Design review of a minibinder against the acyl-coenzyme A thioesterase PaaI

Target, PaaI: MVGTVSQATEQTPTEAMFSADEASRGLGIELVEHGAGRAVVRMTVTPAMVNGHRIAHGGFLFLLADTAFACACNSHGPVTVAAGADIVFVAPAREGDVLVALAEERARYGRSGIYDVSVRRGDEVIAEFRGRSRSVRDDGRGGGARDDAGSRHARDDTARETPGTTTKESR

Starting binder, 66 residues: MTPEELVNTSKWSAPDTRVQLVAIYAELQAEYNSPDSTPEEKADARENMKRVLEHIRLVDEYIAKQ

A model of the two together, with the target as the first chain:
Amino acid sequence: MVGTVSQATEQTPTEAMFSADEASRGLGIELVEHGAGRAVVRMTVTPAMVNGHRIAHGGFLFLLADTAFACACNSHGPVTVAAGADIVFVAPAREGDVLVALAEERARYGRSGIYDVSVRRGDEVIAEFRGRSRSVRDDGRGGGARDDAGSRHARDDTARETPGTTTKESR
Amino acid sequence: MTPEELVNTSKWSAPDTRVQLVAIYAELQAEYNSPDSTPEEKADARENMKRVLEHIRLVDEYIAKQ
């Protein structure tokens, strides 16, 4: 069983990361529960988050979902950051709404992962979010300083395989 | 987790899942080719590249059946 909030004497990787997240906590985002590859966060839509029609700006919904994603992907210990994210806004959220974001790990491949987040008001879906995560290289073998030298002369056959017909969407 | 679980339980389309897998393949390939990677890290990257290619193939088969 994973804890919703641990005691003051010990922090999980997720709790340590979230406790230092001034952006999320400043908006009133709360960590409700967490576990390996999973997190639930909650936020109430405040007057500061809505437009003139009292509908929440999508950026706050994105941040809520992103917080759930970050908590889930950092649950494994290694420092993990977003490599990409997509969001679909399904229904409007209004001032006073209590929104719950549930992040679930879909898959991991080494240092990379895929996470799905649903943002809900009760049983109603407000937004769907997908994050692609990337763990930072661990200590001693490449920690801290990032090296951009991506190409090397020593390659094998796997370097030639390209995924199907998908085009590169870099930059 | 199986490739089918990756596709069948997601709210996101199979083509979108494919986009994510292609991006992950590129990241693994860069890690495999990096001069900073240890032999163990290269072996792990190679193994995960095989897993990603297999999952792309299964996603493509799923798409073809739609």

The site lies across strands of PaaI and their adjoining loops. It is rich in arginine, including Arg106, Arg130 and Arg132, with Tyr109 and Ile114 offering nonpolar surface and Asp86, Asp116 and Glu128 adding negative charge. The three-helix binder meets it mainly through helices 2 and 3 and the loop after helix 1. All structures and outcomes here are computed predictions, with no binding measured. Each design makes replacements in the template, the best binder so far.

The first design, D16E, lengthens binder Asp16 in helix 2, which forms a salt bridge with target Arg130 near the like charge of target Asp86. Basically, D16E pushes predicted binding downward, and it is dropped. Glu16 only grazes Arg130, so the extra length probably misplaces the carboxylate.

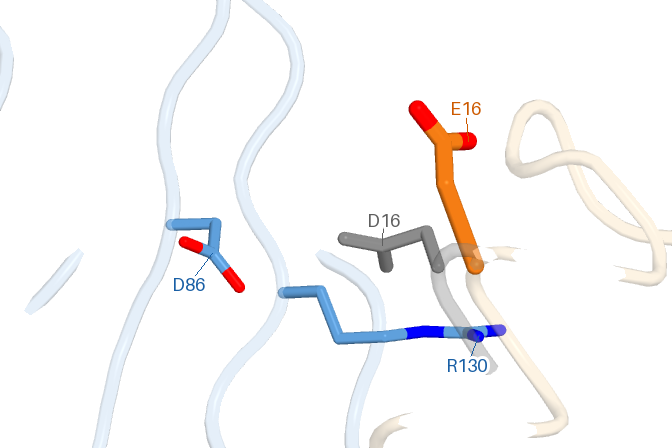
D16E beside target Asp86 and Arg130, with the old side chain gray, the new one orange and target residues blue. Here and below, any dashes link polar atoms that lie close in one sampled model; the discussion ignores those that don't recur across predictions.

Y25L/N48Q replaces binder Tyr25 in helix 2, which has no stable partner, and Asn48 in helix 3, which rests on target Tyr109. Carrying both, the binder is predicted to bind like the template, which stays. Leu25 is also unengaged, while Gln48 keeps Tyr109 and reaches target Gly110, suggesting that either amide fits.

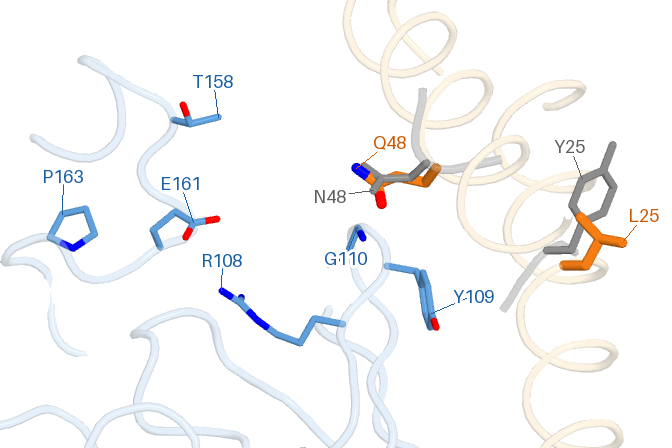
Y25L/N48Q with target residues including Tyr109, Gly110 and Pro163.

W12Y/A23S alters the binder's loop residue Trp12, which lies across target residues Asp86 to Val88 and Glu128 to Arg130, and Ala23 in helix 2, which touches target Arg132. The modelled consequence is weakened binding, and neither is kept. Ser23 retains Arg132. Tyr12 gains hydrogen bonds to the target backbone but loses Ile87 and Val88. Reduced nonpolar coverage may be the cost, though this design cannot separate the replacements.

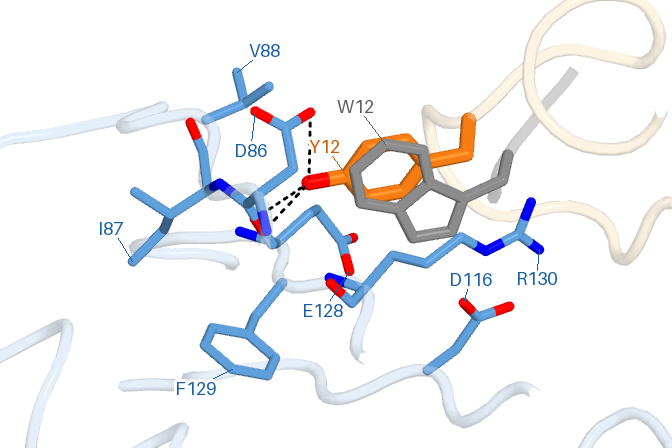
W12Y among target Asp86, Ile87, Val88, Phe129 and Arg130.

K11P/L53A replaces the binder's loop residue Lys11, salt-bridged to target Glu128 but close to target Arg120, and Leu53 in helix 3, which makes no lasting target contact. In the modelled complex, the pair enhances affinity and becomes the template. Pro11 still lies against Glu128, and binder Ser10 gains contact with target Arg106. Proline may stiffen the loop and relieve charge repulsion, but neither replacement can be credited alone.

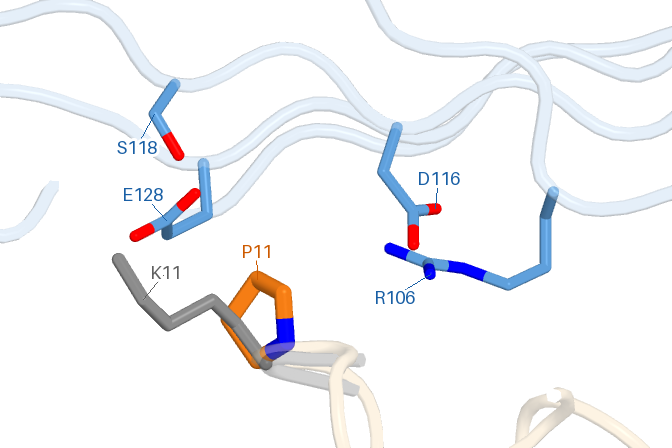
K11P near target Arg106 and Glu128, with the old binder laid onto the new pose.

P39E changes binder Pro39 in helix 3, which has no regular target partner. With glutamate in place, the binder is expected to hold the target as before, and the template stands. Glu39 finds no partner either, so its charge probably goes unused.

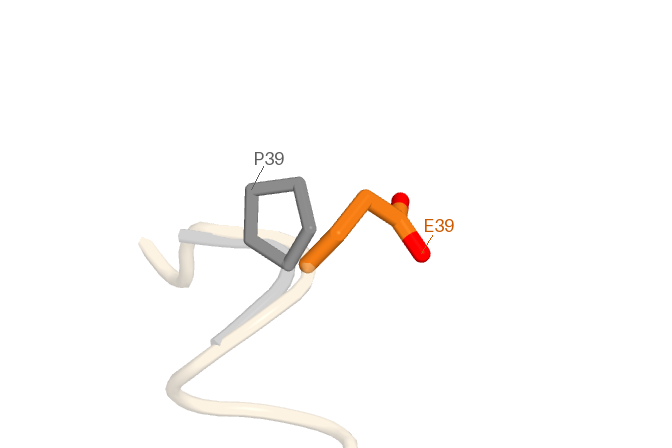
P39E with the old binder laid onto the new pose and no target residue close enough to draw.

V52Q replaces binder Val52 in helix 3, which sits against target Tyr109. It pushes predicted binding sharply downward, so valine stays. Gln52 still meets the ring, but the binder shifts and its Thr9 loses a hydrogen bond to target Arg106. A longer, polar side chain likely suits this nonpolar contact poorly.

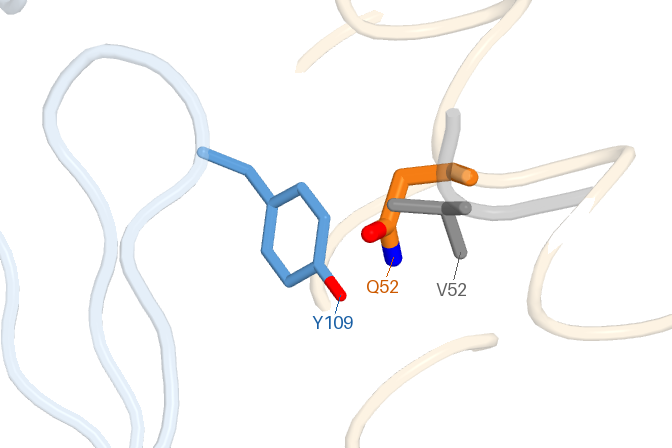
V52Q against target Tyr109.

Q20D/A26G changes two binder residues in helix 2. Gln20 hydrogen-bonds to target Asp86 and Arg132 and leans on Ile114 and Arg130, while Ala26 is unengaged. Carrying the pair, the binder is predicted to match the template, which is retained. Asp20 forms salt bridges with both arginines, and Gly26 adds no contact. The bridges may merely offset the lost hydrogen bonds and the cost of desolvating a charge.

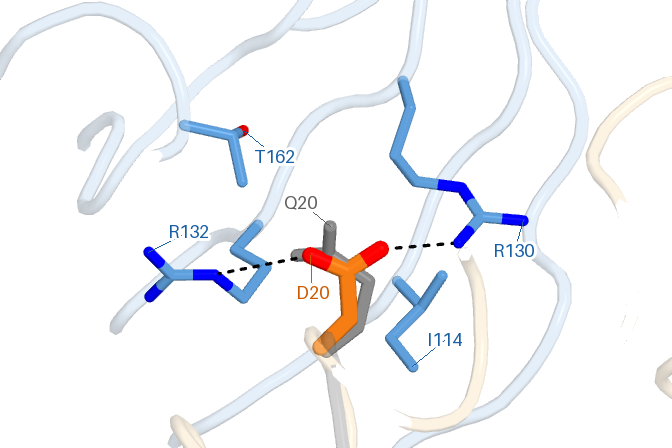
Q20D with target Ile114, Arg130 and Arg132, the old binder overlaid on the new pose.

Q20I swaps the same hydrogen-bonding glutamine for a nonpolar residue. The computed consequence is preserved binding, and Gln20 stays. Ile20 fits against target Ile114, Arg130 and Arg132, so nonpolar packing can apparently stand in for polar contacts here.

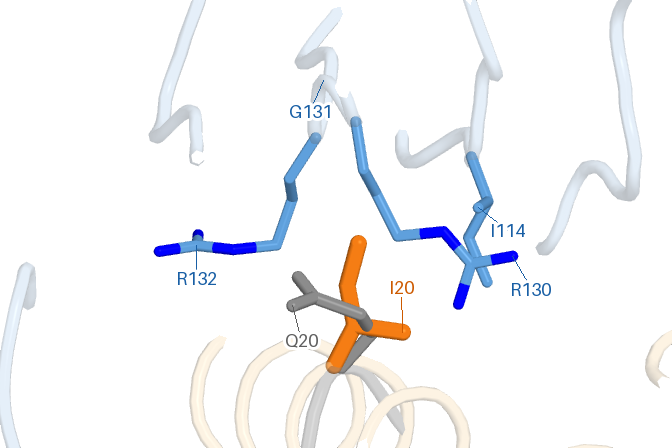
Q20I with target Ile114, Arg130 and Arg132, the old binder overlaid on the new pose.

W12Y alone replaces binder Trp12, which now covers target Asp86, Val88 and Glu128 to Arg130. In the modelled complex it reduces affinity, and it is dropped. Tyr12 again makes hydrogen bonds to the target backbone and loses Val88, suggesting that the broad indole is worth more than those bonds.

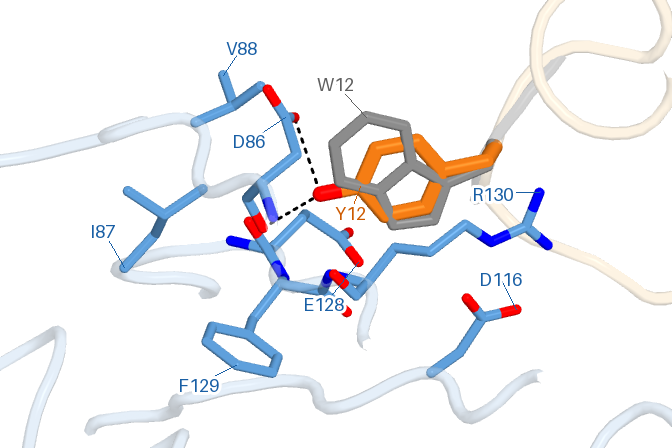
W12Y near target Asp86, Val88 and Glu128 to Arg130, the old binder overlaid on the new pose.

H55W enlarges binder His55 in helix 3, which both touches and hydrogen-bonds to target Tyr109. With tryptophan in place, the binder is expected to hold the target far more loosely, so histidine stays. Trp55 keeps the packing without the hydrogen bond, and contacts rearrange as far away as helix 1. The lost bond and the added bulk probably both contribute.

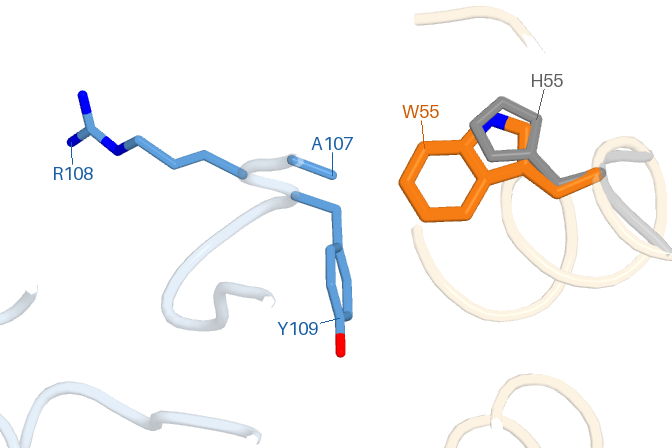
H55W beside target Ala107, Arg108 and Tyr109, the old binder overlaid on the new pose.

L21Y replaces binder Leu21 in helix 2, another neighbor of target Tyr109. It pushes predicted binding upward and joins the template. Tyr21 spans target Tyr109 and Ile114. The ring likely covers this nonpolar patch more fully, outweighing the contacts that binder Thr9 and Ser10 lose with target Arg106.

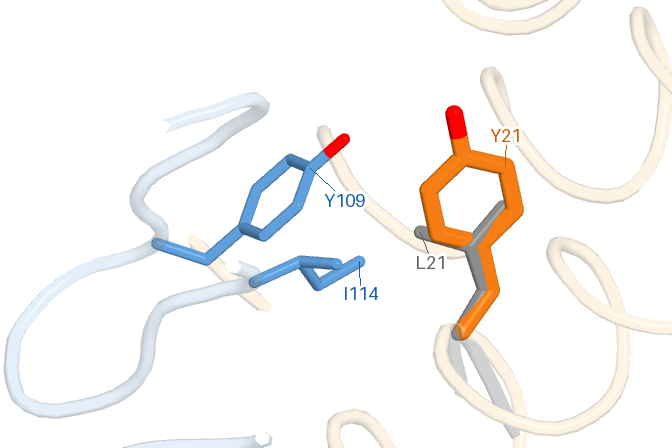
L21Y against target Tyr109 and Ile114, the old binder overlaid on the new pose.

A26G alone removes the methyl group of binder Ala26, which has no stable target contact. Carrying it, the binder is predicted to bind like the template, and alanine stays. Gly26 is equally unengaged, consistent with a position outside the interface.

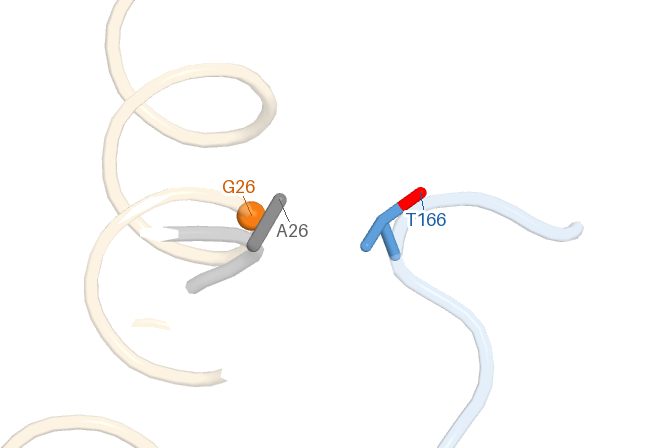
A26G with target Thr166.

T17L replaces binder Thr17 in helix 2, which hydrogen-bonds to target Arg130. The modelled consequence is greatly weakened binding, and threonine is kept. Leu17 only brushes target Arg106, Ile114 and Arg130, and binder Leu6 loses Arg106. Leucine apparently gives up the hydrogen bond without finding a snug fit in return.

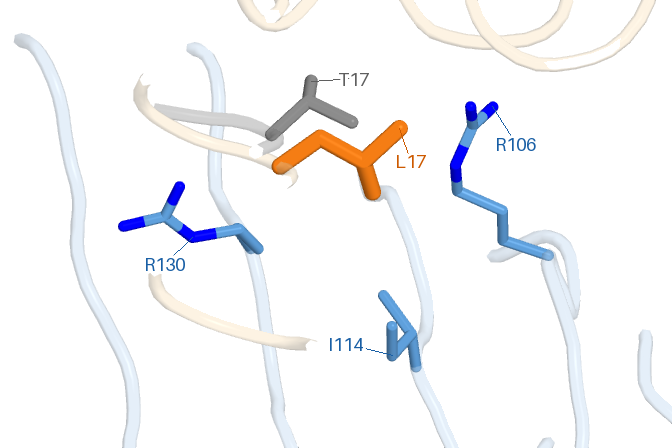
T17L among target Arg106, Ile114 and Arg130.

D16E/A26G changes binder Asp16, by now only in marginal contact with target Arg130, along with the unengaged Ala26. In the modelled complex the pair is neutral for affinity and is not carried forward. Glu16 remains marginal and Gly26 has no partner. Unlike the starting binder, this template has no salt bridge at position 16 to lose, which may explain the tolerance.

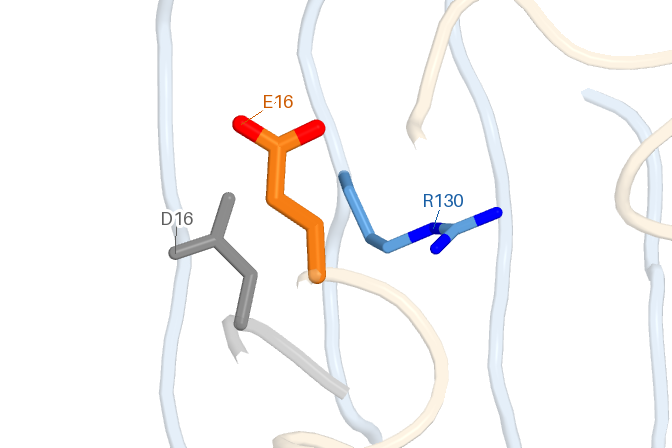
D16E beside target Arg130.

Q29E/E61A replaces binder Gln29 in helix 2, which skims target Ala159 to Pro163, and Glu61 in helix 3, which lacks a target partner. With both in place, the binder is expected to bind as before, and the template stands. Neither new residue engages the target. Binder Tyr25 loses target Pro163 and binder Glu27 loses target Arg134, so those contacts seem to matter little.

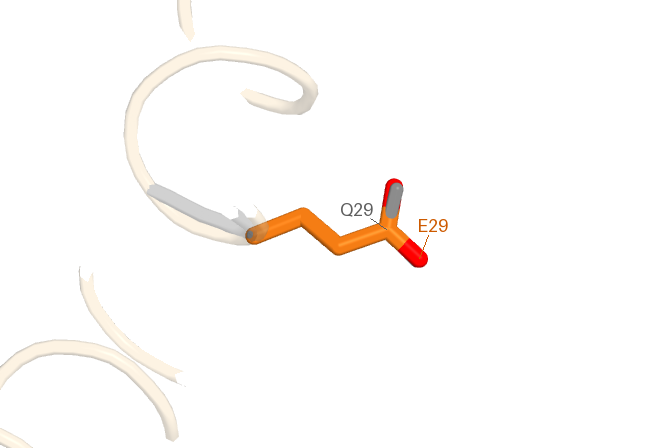
Q29E with the old binder overlaid on the new pose and no target residue close enough to draw.

Q29E alone puts a charge on binder Gln29 at that same glancing contact. Basically, it moves predicted binding nowhere, and glutamine stays. Glu29 disengages and binder Tyr25 again loses target Pro163, suggesting that this stretch of the target is peripheral.

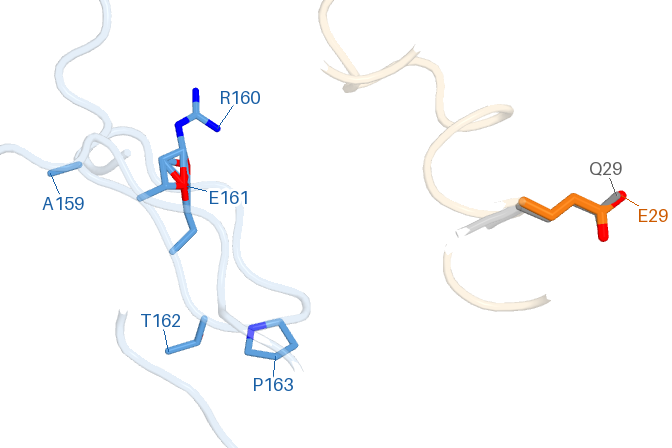
Q29E with target Ala159 to Pro163.

Q20D/A23I changes binder Gln20, which lies on target Ile114 and Arg130 and hydrogen-bonds to Arg132, and binder Ala23, which also touches Arg132. Carrying both, the binder is predicted to bind far worse than the template, and neither is kept. Asp20 bridges both arginines but leaves Ile114, Ile23 meets Arg132, and binder Thr9 and Ser10 lose their hydrogen bonds to the target. Since Q20D is tolerated in an earlier design, crowding by isoleucine is a plausible cause, but A23I is never tested alone and the template has changed.

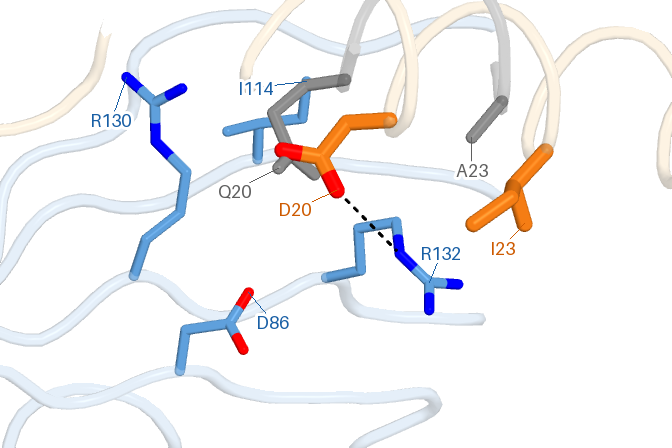
Q20D/A23I with target Asp86, Ile114, Arg130 and Arg132.

The best design overall carries K11P/L21Y/L53A and is predicted to bind far better than the starting binder, with a confidently modelled interface.

Final binder: MTPEELVNTSPWSAPDTRVQYVAIYAELQAEYNSPDSTPEEKADARENMKRVAEHIRLVDEYIAKQ

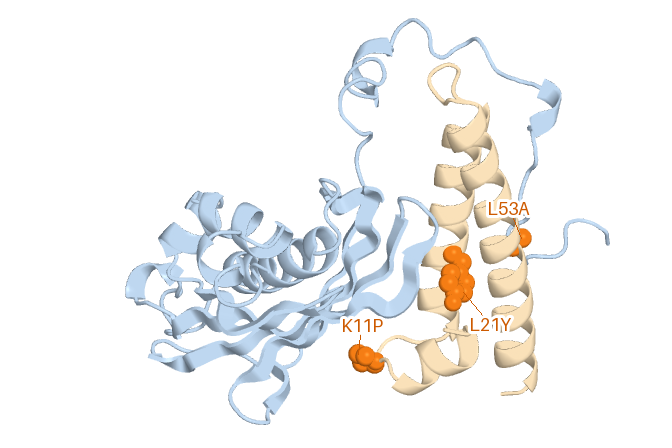
The final complex, with the target pale blue, the binder pale orange and side chains that differ from the start as orange spheres.

The predictions favor a binder that surrounds target Tyr109 and Ile114 with an aromatic ring at position 21, a compact nonpolar residue at 52 and a hydrogen-bonding histidine at 55. Around target Arg130, they favor a broad tryptophan at binder position 12, reaching to target Val88, and a small hydrogen-bonding threonine at 17. Pro11 and Ala53 are supported only as a pair. Binder Ser10, Ile24 and the arginine-pairing Glu27, Glu31 and Glu41 also line the interface, though their contributions are untested.

Binder position 20 accepts polar or nonpolar side chains when Ala23 is kept, and the replacements tried at 26, 29 and 39 bring no predicted gain. The predictions argue against a longer polar residue at 52, tryptophan at 55, leucine at 17, tyrosine at 12, and Asp20 combined with a bulky residue at 23. Despite the site's many arginines, no design that adds negative charge improves modelled binding, so close fit appears to count for more than extra charge.